Interviewer: The target is small ubiquitin-related modifier (SUMO) from Ditrysia: MSDEKKGESEHINLKVLGQDNAIVQFKIKKHTPLRKLMNAYCDRAGLSMQVVRFRFDGQPINENDTPTSLEMEEGDTIEVYQQQTGGAPLV

The starting binder is a nanobody: EVQLVESGGGLVQPGRSLTLSCAASGFTIENIVMGWYRQAPGKQRELVAAISPDIIMQADSVKGRFTISRDNAKNSIYLQMNSLRPEDTALYYCAADDRRSGKTYWGQGTQVTVSS

Computed backbone of the complex, before any changes:
Amino acid sequence: MSDEKKGESEHINLKVLGQDNAIVQFKIKKHTPLRKLMNAYCDRAGLSMQVVRFRFDGQPINENDTPTSLEMEEGDTIEVYQQQTGGAPLV
Amino acid sequence: EVQLVESGGGLVQPGRSLTLSCAASGFTIENIVMGWYRQAPGKQRELVAAISPDIIMQADSVKGRFTISRDNAKNSIYLQMNSLRPEDTALYYCAADDRRSGKTYWGQGTQVTVSS
């Protein structure tokens, strides 16, 4: 039903900004569930998906959201912060 | 037995390019998160880039200069490194990250040295 040909690229580049101000660049397809980005980020950071929140434009990102469903654009930033657990998990 | 074998490192001048290769055996890479990490002397190992069927990650410091790729038929990943800088000098490791088991497999590393 919806048509992807409005955009020239089937991929989008996004930034993920952690609370330590570190940025990780992601390239994903526009219809890929953001769960995959969130899992990849958490694996790198040694975090559980259950103790972090991901936000775009101040709104929570759900696991089945996609770049398209959230109307993300090239270079947009996803922000990550941990729920209060007594501090960031370490190794 | 799982093995990851890196190759392609060397000594190069700033501004030049290198391509690293990592051949995997003992498993099929197609659905695995594969990645390149690097460790400079006295520093912690850091992510350079990672790839899966749906996603590419990379450190902000290599954006626009390094490109990770995957060839499922050769069961290999590659890292194209362009515009190399002295700060890219490090031992580069290939890694396979099996999220289901939580286990990460590491190669032995290939040295990249960027110096005039």

Where do they meet?

Designer: At target strand residues Ile23 to Ile28 and a helix bearing Lys36, Leu37, Ala40, Asp43 and Arg44. The binder's CDR2 pairs with the strand, while CDR3 reaches the helix. Numbering is sequential along each chain, not by an antibody scheme. Every structure and outcome here is computed, not measured. Each variant is compared with its parent, the best design so far.

Interviewer: Binder Ile56 rests against target Lys27, and their backbones share a hydrogen bond. What does Ile56→Ala do?

Designer: It is predicted to destabilize the complex greatly, leaving no reliable pose. Alanine can make the same backbone bond, so isoleucine's packing or preference for strands probably matters.

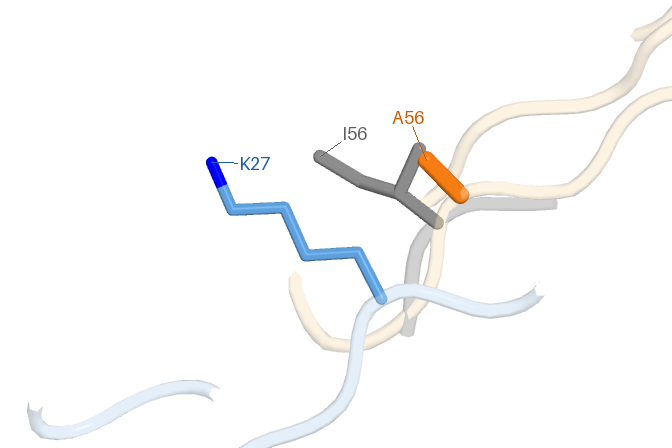
Ile56→Ala beside target Lys27, with the old side chain gray, the new one orange and the target's residues blue. The close-ups each come from a single predicted structure, whose polar contacts are dashed; the description keeps to bonds found in a majority of the models.

Interviewer: Binder Asp54 forms a salt bridge with target Lys36. What about Asp54→Pro?

Designer: The calculation strongly disfavors it and cannot place the binder with confidence. Proline removes the charge and restricts the backbone, and either could be responsible.

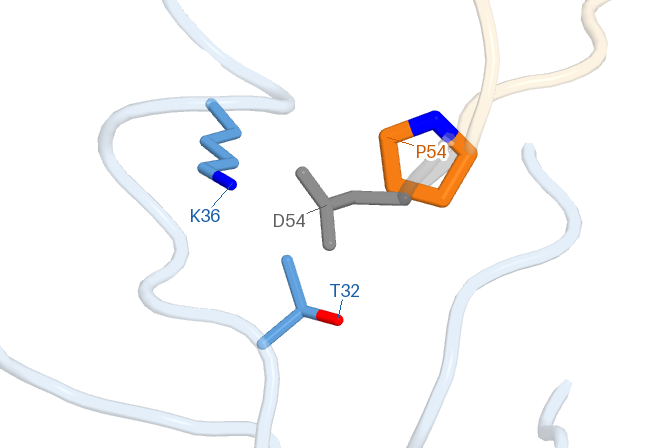
Asp54→Pro near target Thr32 and Lys36.

Interviewer: In CDR3, Asp97 only grazes target Asp43. How does Asp97→Ile fare?

Designer: It is predicted to bind more weakly, and its placement is uncertain. That faint contact does not explain the loss.

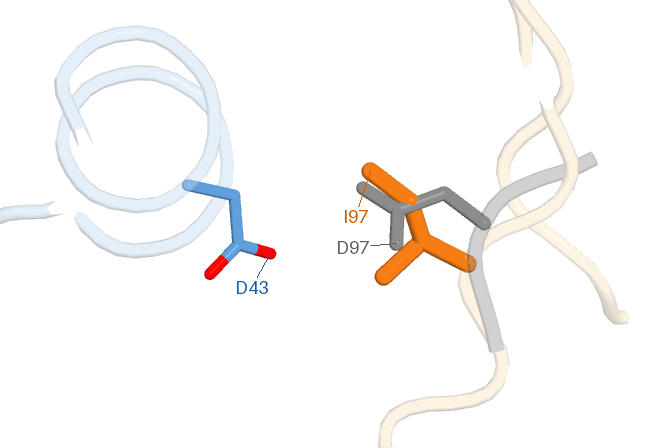
Asp97→Ile near target Asp43.

Interviewer: Binder Met57 lies against target Phe26 and Ala40. Suppose Met57→Leu comes with Asp97→Tyr, beside target Asp43?

Designer: The pair is heavily disfavored by the calculation. No dependable pose emerges, and this variant cannot separate the two changes.

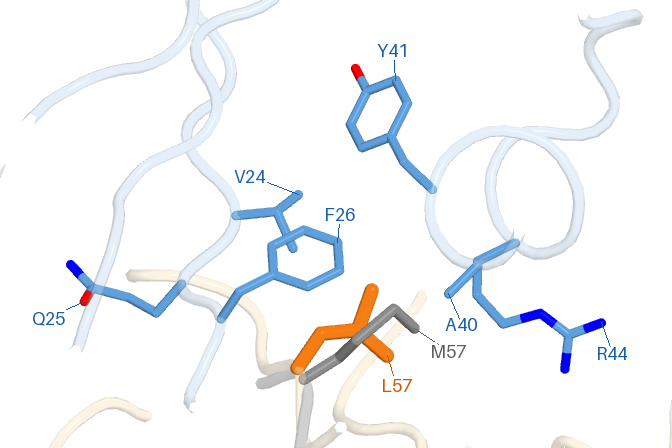
Met57→Leu among target Val24, Phe26, Ala40 and Arg44.

Interviewer: Binder Ile55 sits between strand and helix, touching target Phe26, Ile28, Lys36 and Leu37. What about Ile55→Gly, with Met57→Ile beside target Phe26 and Ala40?

Designer: Predicted binding is far weaker, with no trustworthy arrangement. Glycine would leave a hydrophobic groove unfilled, and isoleucine adds branching near the backbone at 57. Either or both could hurt.

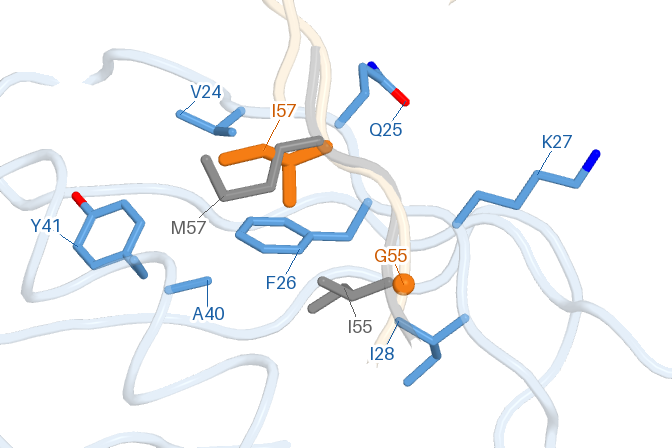
Met57→Ile and Ile55→Gly laid onto the parent's pose, near target Phe26, Ile28 and Ala40.

Interviewer: Binder Gln58 touches target Gln25 and pairs with its backbone. What if Gln58→Met accompanies Asp54→Tyr, at the salt bridge to target Lys36?

Designer: Together they are predicted to destabilize the complex severely, and the pose is unresolved. Losing the salt bridge is a plausible cause shared with Asp54→Pro, though the change at 58 may contribute.

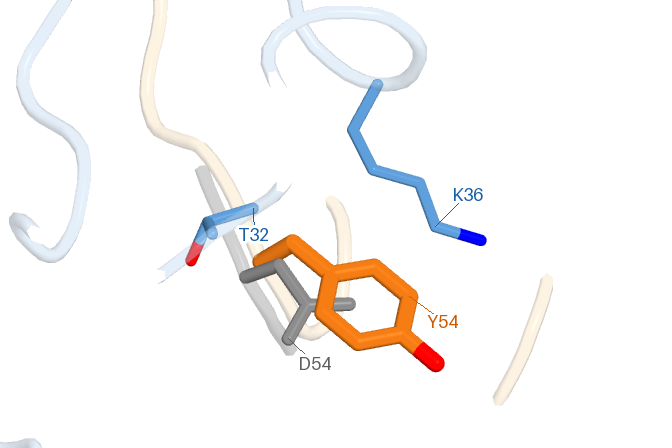
Asp54→Tyr near target Thr32 and Lys36.

Interviewer: And Ile55→Leu alone, in the groove lined by target Phe26, Ile28, Lys36 and Leu37?

Designer: It is predicted to bind more tightly and becomes the parent. Leucine touches target Phe26, Ile28, Lys36 and now Ala40, while binder Asp60 gains a backbone hydrogen bond with target Ile23. Moving the branch one carbon outward may seat the side chain better while keeping it hydrophobic.

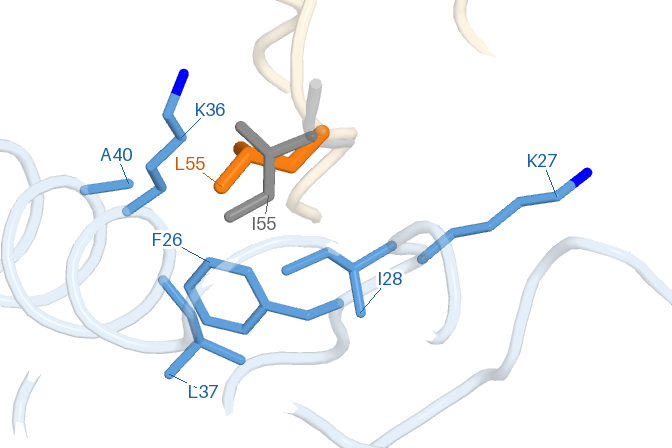
Ile55→Leu among target Phe26, Ile28, Lys36, Leu37 and Ala40.

Interviewer: In CDR2, Ala50 just brushes target Arg44. What happens with Ala50→Lys?

Designer: The calculation disfavors it sharply and gives no convincing pose. A long, positive side chain may crowd and repel that arginine.

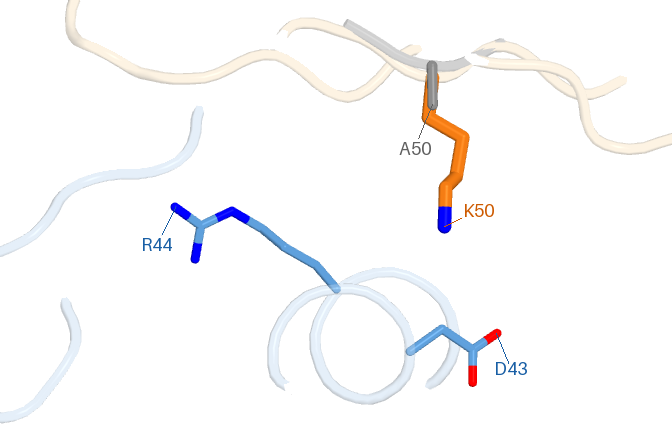
Ala50→Lys near target Asp43 and Arg44.

Interviewer: In this parent, Met57 contacts target Val24, Phe26, Ala40 and Arg44. What does Met57→Glu do?

Designer: It is predicted to stabilize the complex and is carried forward. Glutamate still lies against target Val24, Phe26 and Arg44, and adds a salt bridge to the arginine. A polar tip seems to suit this spot, even though binder Asp60 loses its backbone bond to target Ile23.

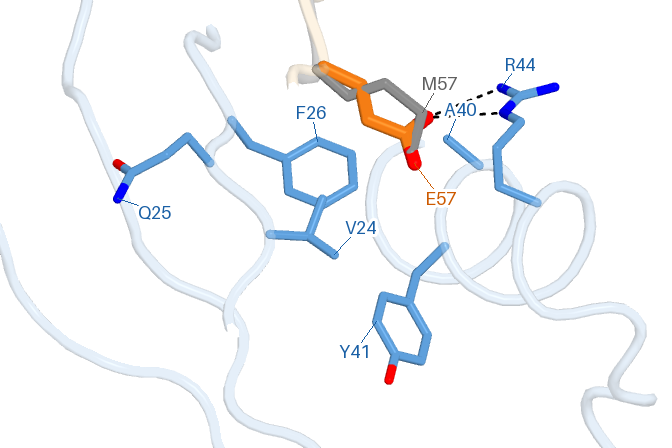
Met57→Glu among target Val24, Phe26 and Arg44.

Interviewer: Binder Leu55 now touches target Phe26, Ile28, Lys36, Leu37 and Ala40. How about Leu55→Trp?

Designer: Much weaker binding is predicted. Tryptophan keeps target Phe26, Ile28 and Ala40 but loses Lys36 and Leu37, suggesting that the ring is too bulky to settle into the groove.

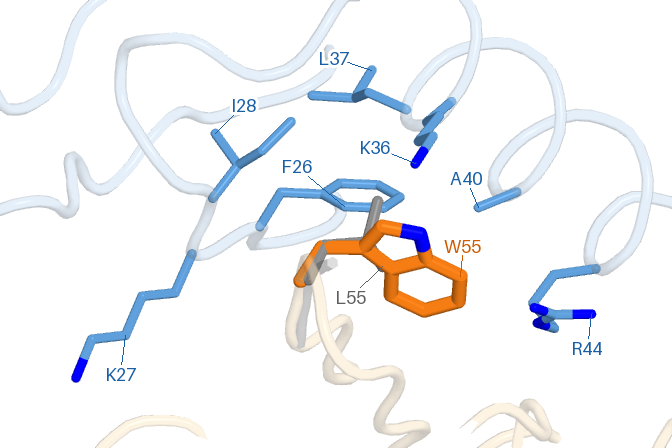
Leu55→Trp among target Phe26, Ile28, Lys36, Leu37 and Ala40.

Interviewer: Binder Glu57 has that bridge to target Arg44, while Ser101 in CDR3 makes no lasting contact. What about Glu57→Gln with Ser101→Leu?

Designer: The calculation favors the pair, and both enter the parent. Glutamine keeps the packing against target Val24, Phe26 and Arg44 without the salt bridge, so a charge at 57 appears dispensable. Binder Leu101 finds no consistent partner. The contacts do not explain the gain, and neither change can be credited alone.

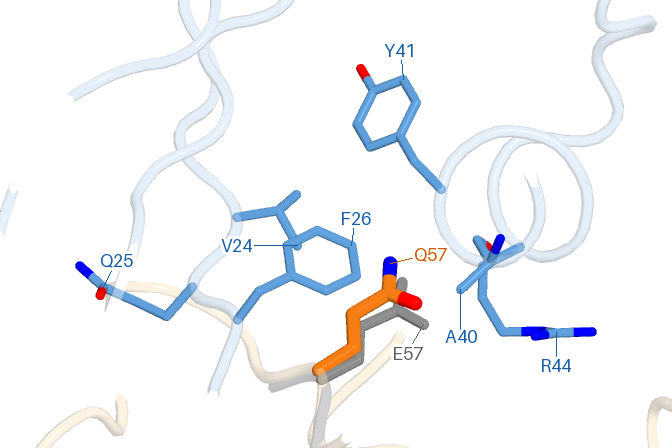
Glu57→Gln among target Val24, Phe26 and Arg44.

Interviewer: Binder Arg99, initially salt-bridged to target Asp43, now only skims it. Suppose Arg99→Trp is combined with Leu55→Asp, in the groove by target Phe26 and Ile28?

Designer: That is predicted to destabilize the complex greatly, with no credible pose. Burying a carboxylate among hydrophobic residues is probably costly, although the tryptophan may also hurt.

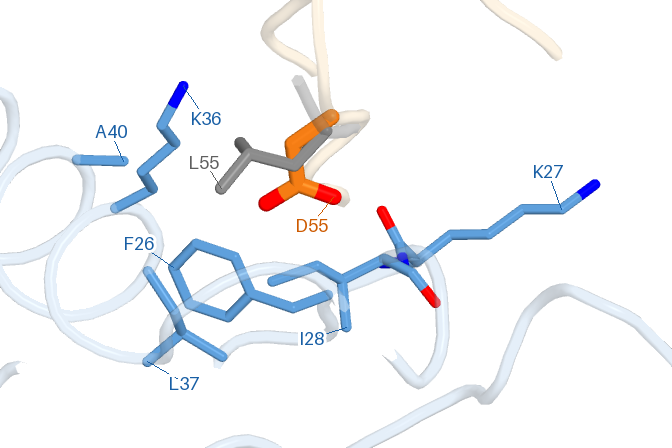
Leu55→Asp laid onto the parent's pose, among target Phe26, Ile28, Leu37 and Ala40.

Interviewer: Binder Gln57 lies along target Val24, Phe26 and Arg44. What does Gln57→Phe give?

Designer: Far weaker predicted binding, and no secure placement. A rigid ring may not fit where a flexible chain does.

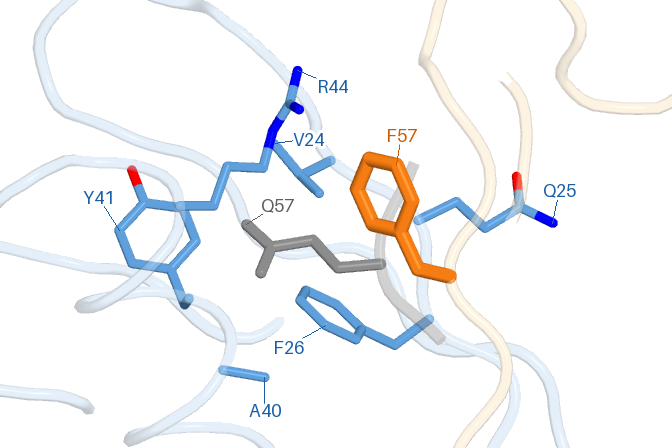
Gln57→Phe among target Val24, Phe26 and Arg44.

Interviewer: And Gln57→Trp, against those same residues?

Designer: It too is strongly disfavored by the calculation, and its pose is unreliable. As with phenylalanine, limited room is a likely reason.

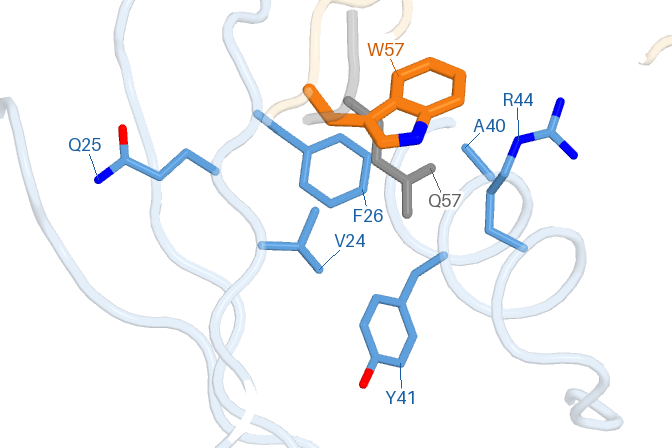
Gln57→Trp among target Val24, Phe26 and Arg44.

Interviewer: How does Gln57→Leu do in that spot?

Designer: It is predicted to bind much more weakly, again without a clear pose, so size alone seems insufficient as an explanation. Methionine, glutamate and glutamine all begin with two unbranched methylene groups. Leucine branches earlier and has no polar tip to offer target Arg44.

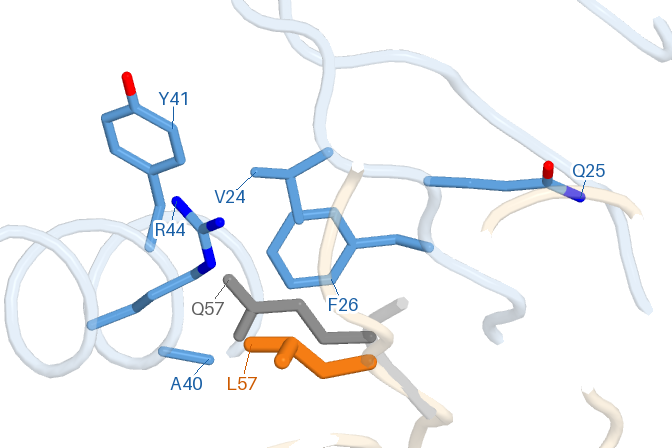
Gln57→Leu among target Val24, Phe26 and Arg44.

Interviewer: Returning to binder Arg99 and its light touch on target Asp43, what about Arg99→Tyr?

Designer: A large destabilization is predicted. Tyrosine makes no persistent target contact. The loss exceeds what so faint a contact suggests, but positive charge near that aspartate may matter even without close packing.

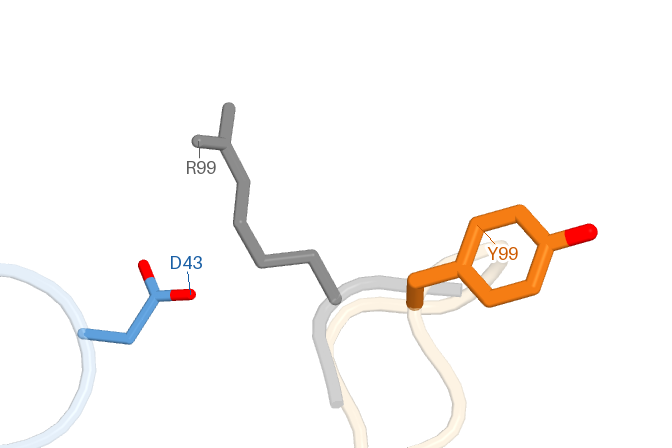
Arg99→Tyr near target Asp43.

Interviewer: And Arg99→Lys, beside the same aspartate?

Designer: Predicted binding is essentially unchanged, so the parent keeps arginine. Lysine forms a salt bridge with target Asp43, which fits the idea that charge counts for more than shape here.

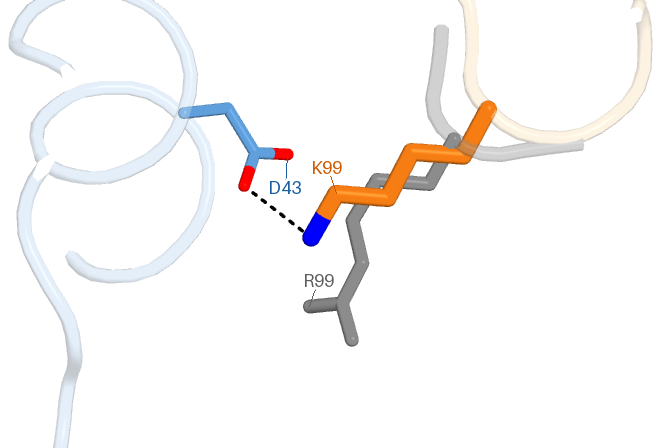
Arg99→Lys near target Asp43.

Interviewer: In this parent, Asp97 rests against target Arg44, with a salt bridge and a backbone hydrogen bond. What does Asp97→Glu do?

Designer: The calculation disfavors it. Glutamate retains the salt bridge but loses the hydrogen bond and the packing, so the extra methylene probably spoils the spacing.

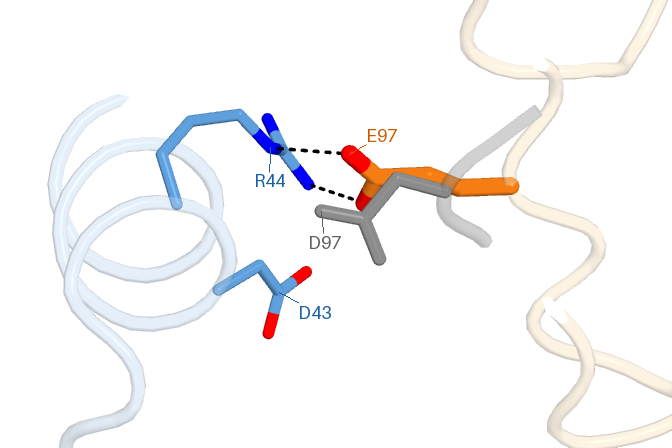
Asp97→Glu near target Asp43 and Arg44.

Interviewer: Which design ranks highest overall?

Designer: The one carrying Ile55→Leu, Met57→Gln and Ser101→Leu relative to the start: EVQLVESGGGLVQPGRSLTLSCAASGFTIENIVMGWYRQAPGKQRELVAAISPDLIQQADSVKGRFTISRDNAKNSIYLQMNSLRPEDTALYYCAADDRRLGKTYWGQGTQVTVSS

It is predicted to bind far more tightly than the starting nanobody, and its interface is modelled with confidence.

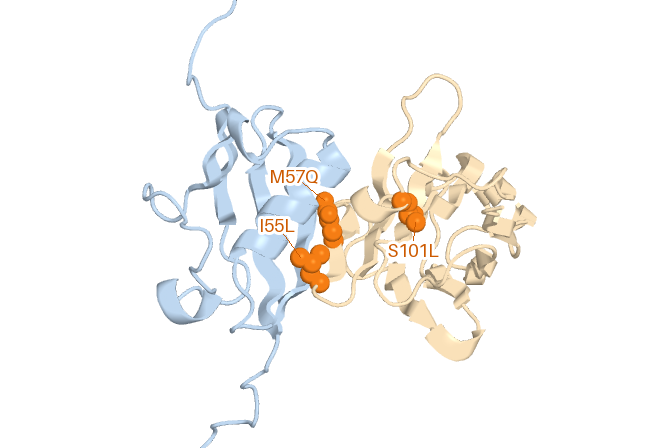
The whole final complex, with the target pale blue, the binder pale orange and the side chains that differ from the start as orange spheres.

Interviewer: What does this target want from a binder?

Designer: The predictions favor a CDR2 that pairs with the target's strand, joining the backbones of binder Ile56 and Gln58 to target Lys27 and Gln25. Binder position 55 suits a medium-sized hydrophobic side chain in the groove between strand and helix, with leucine the best of those tried. Position 57 suits a slender, flexible chain with a polar tip, such as glutamine or glutamate, lying across target Val24, Phe26 and Arg44.

Around that core, they favor complementary charges: binder Asp54 for target Lys36, the short Asp97 for target Arg44, and arginine or lysine at 99 near target Asp43. The framework adds Leu47 against target Arg44, Asp60 against target Ile23 and Gln25, and Lys63 against target Asn13 and Gln25.

They disfavor tryptophan at 55, aromatic rings or leucine at 57, alanine at 56 and lysine at 50. Variants that empty the groove or put a charge in it also fare poorly, though only paired changes show this, as does every variant that removes the charge at 54, 97 or 99.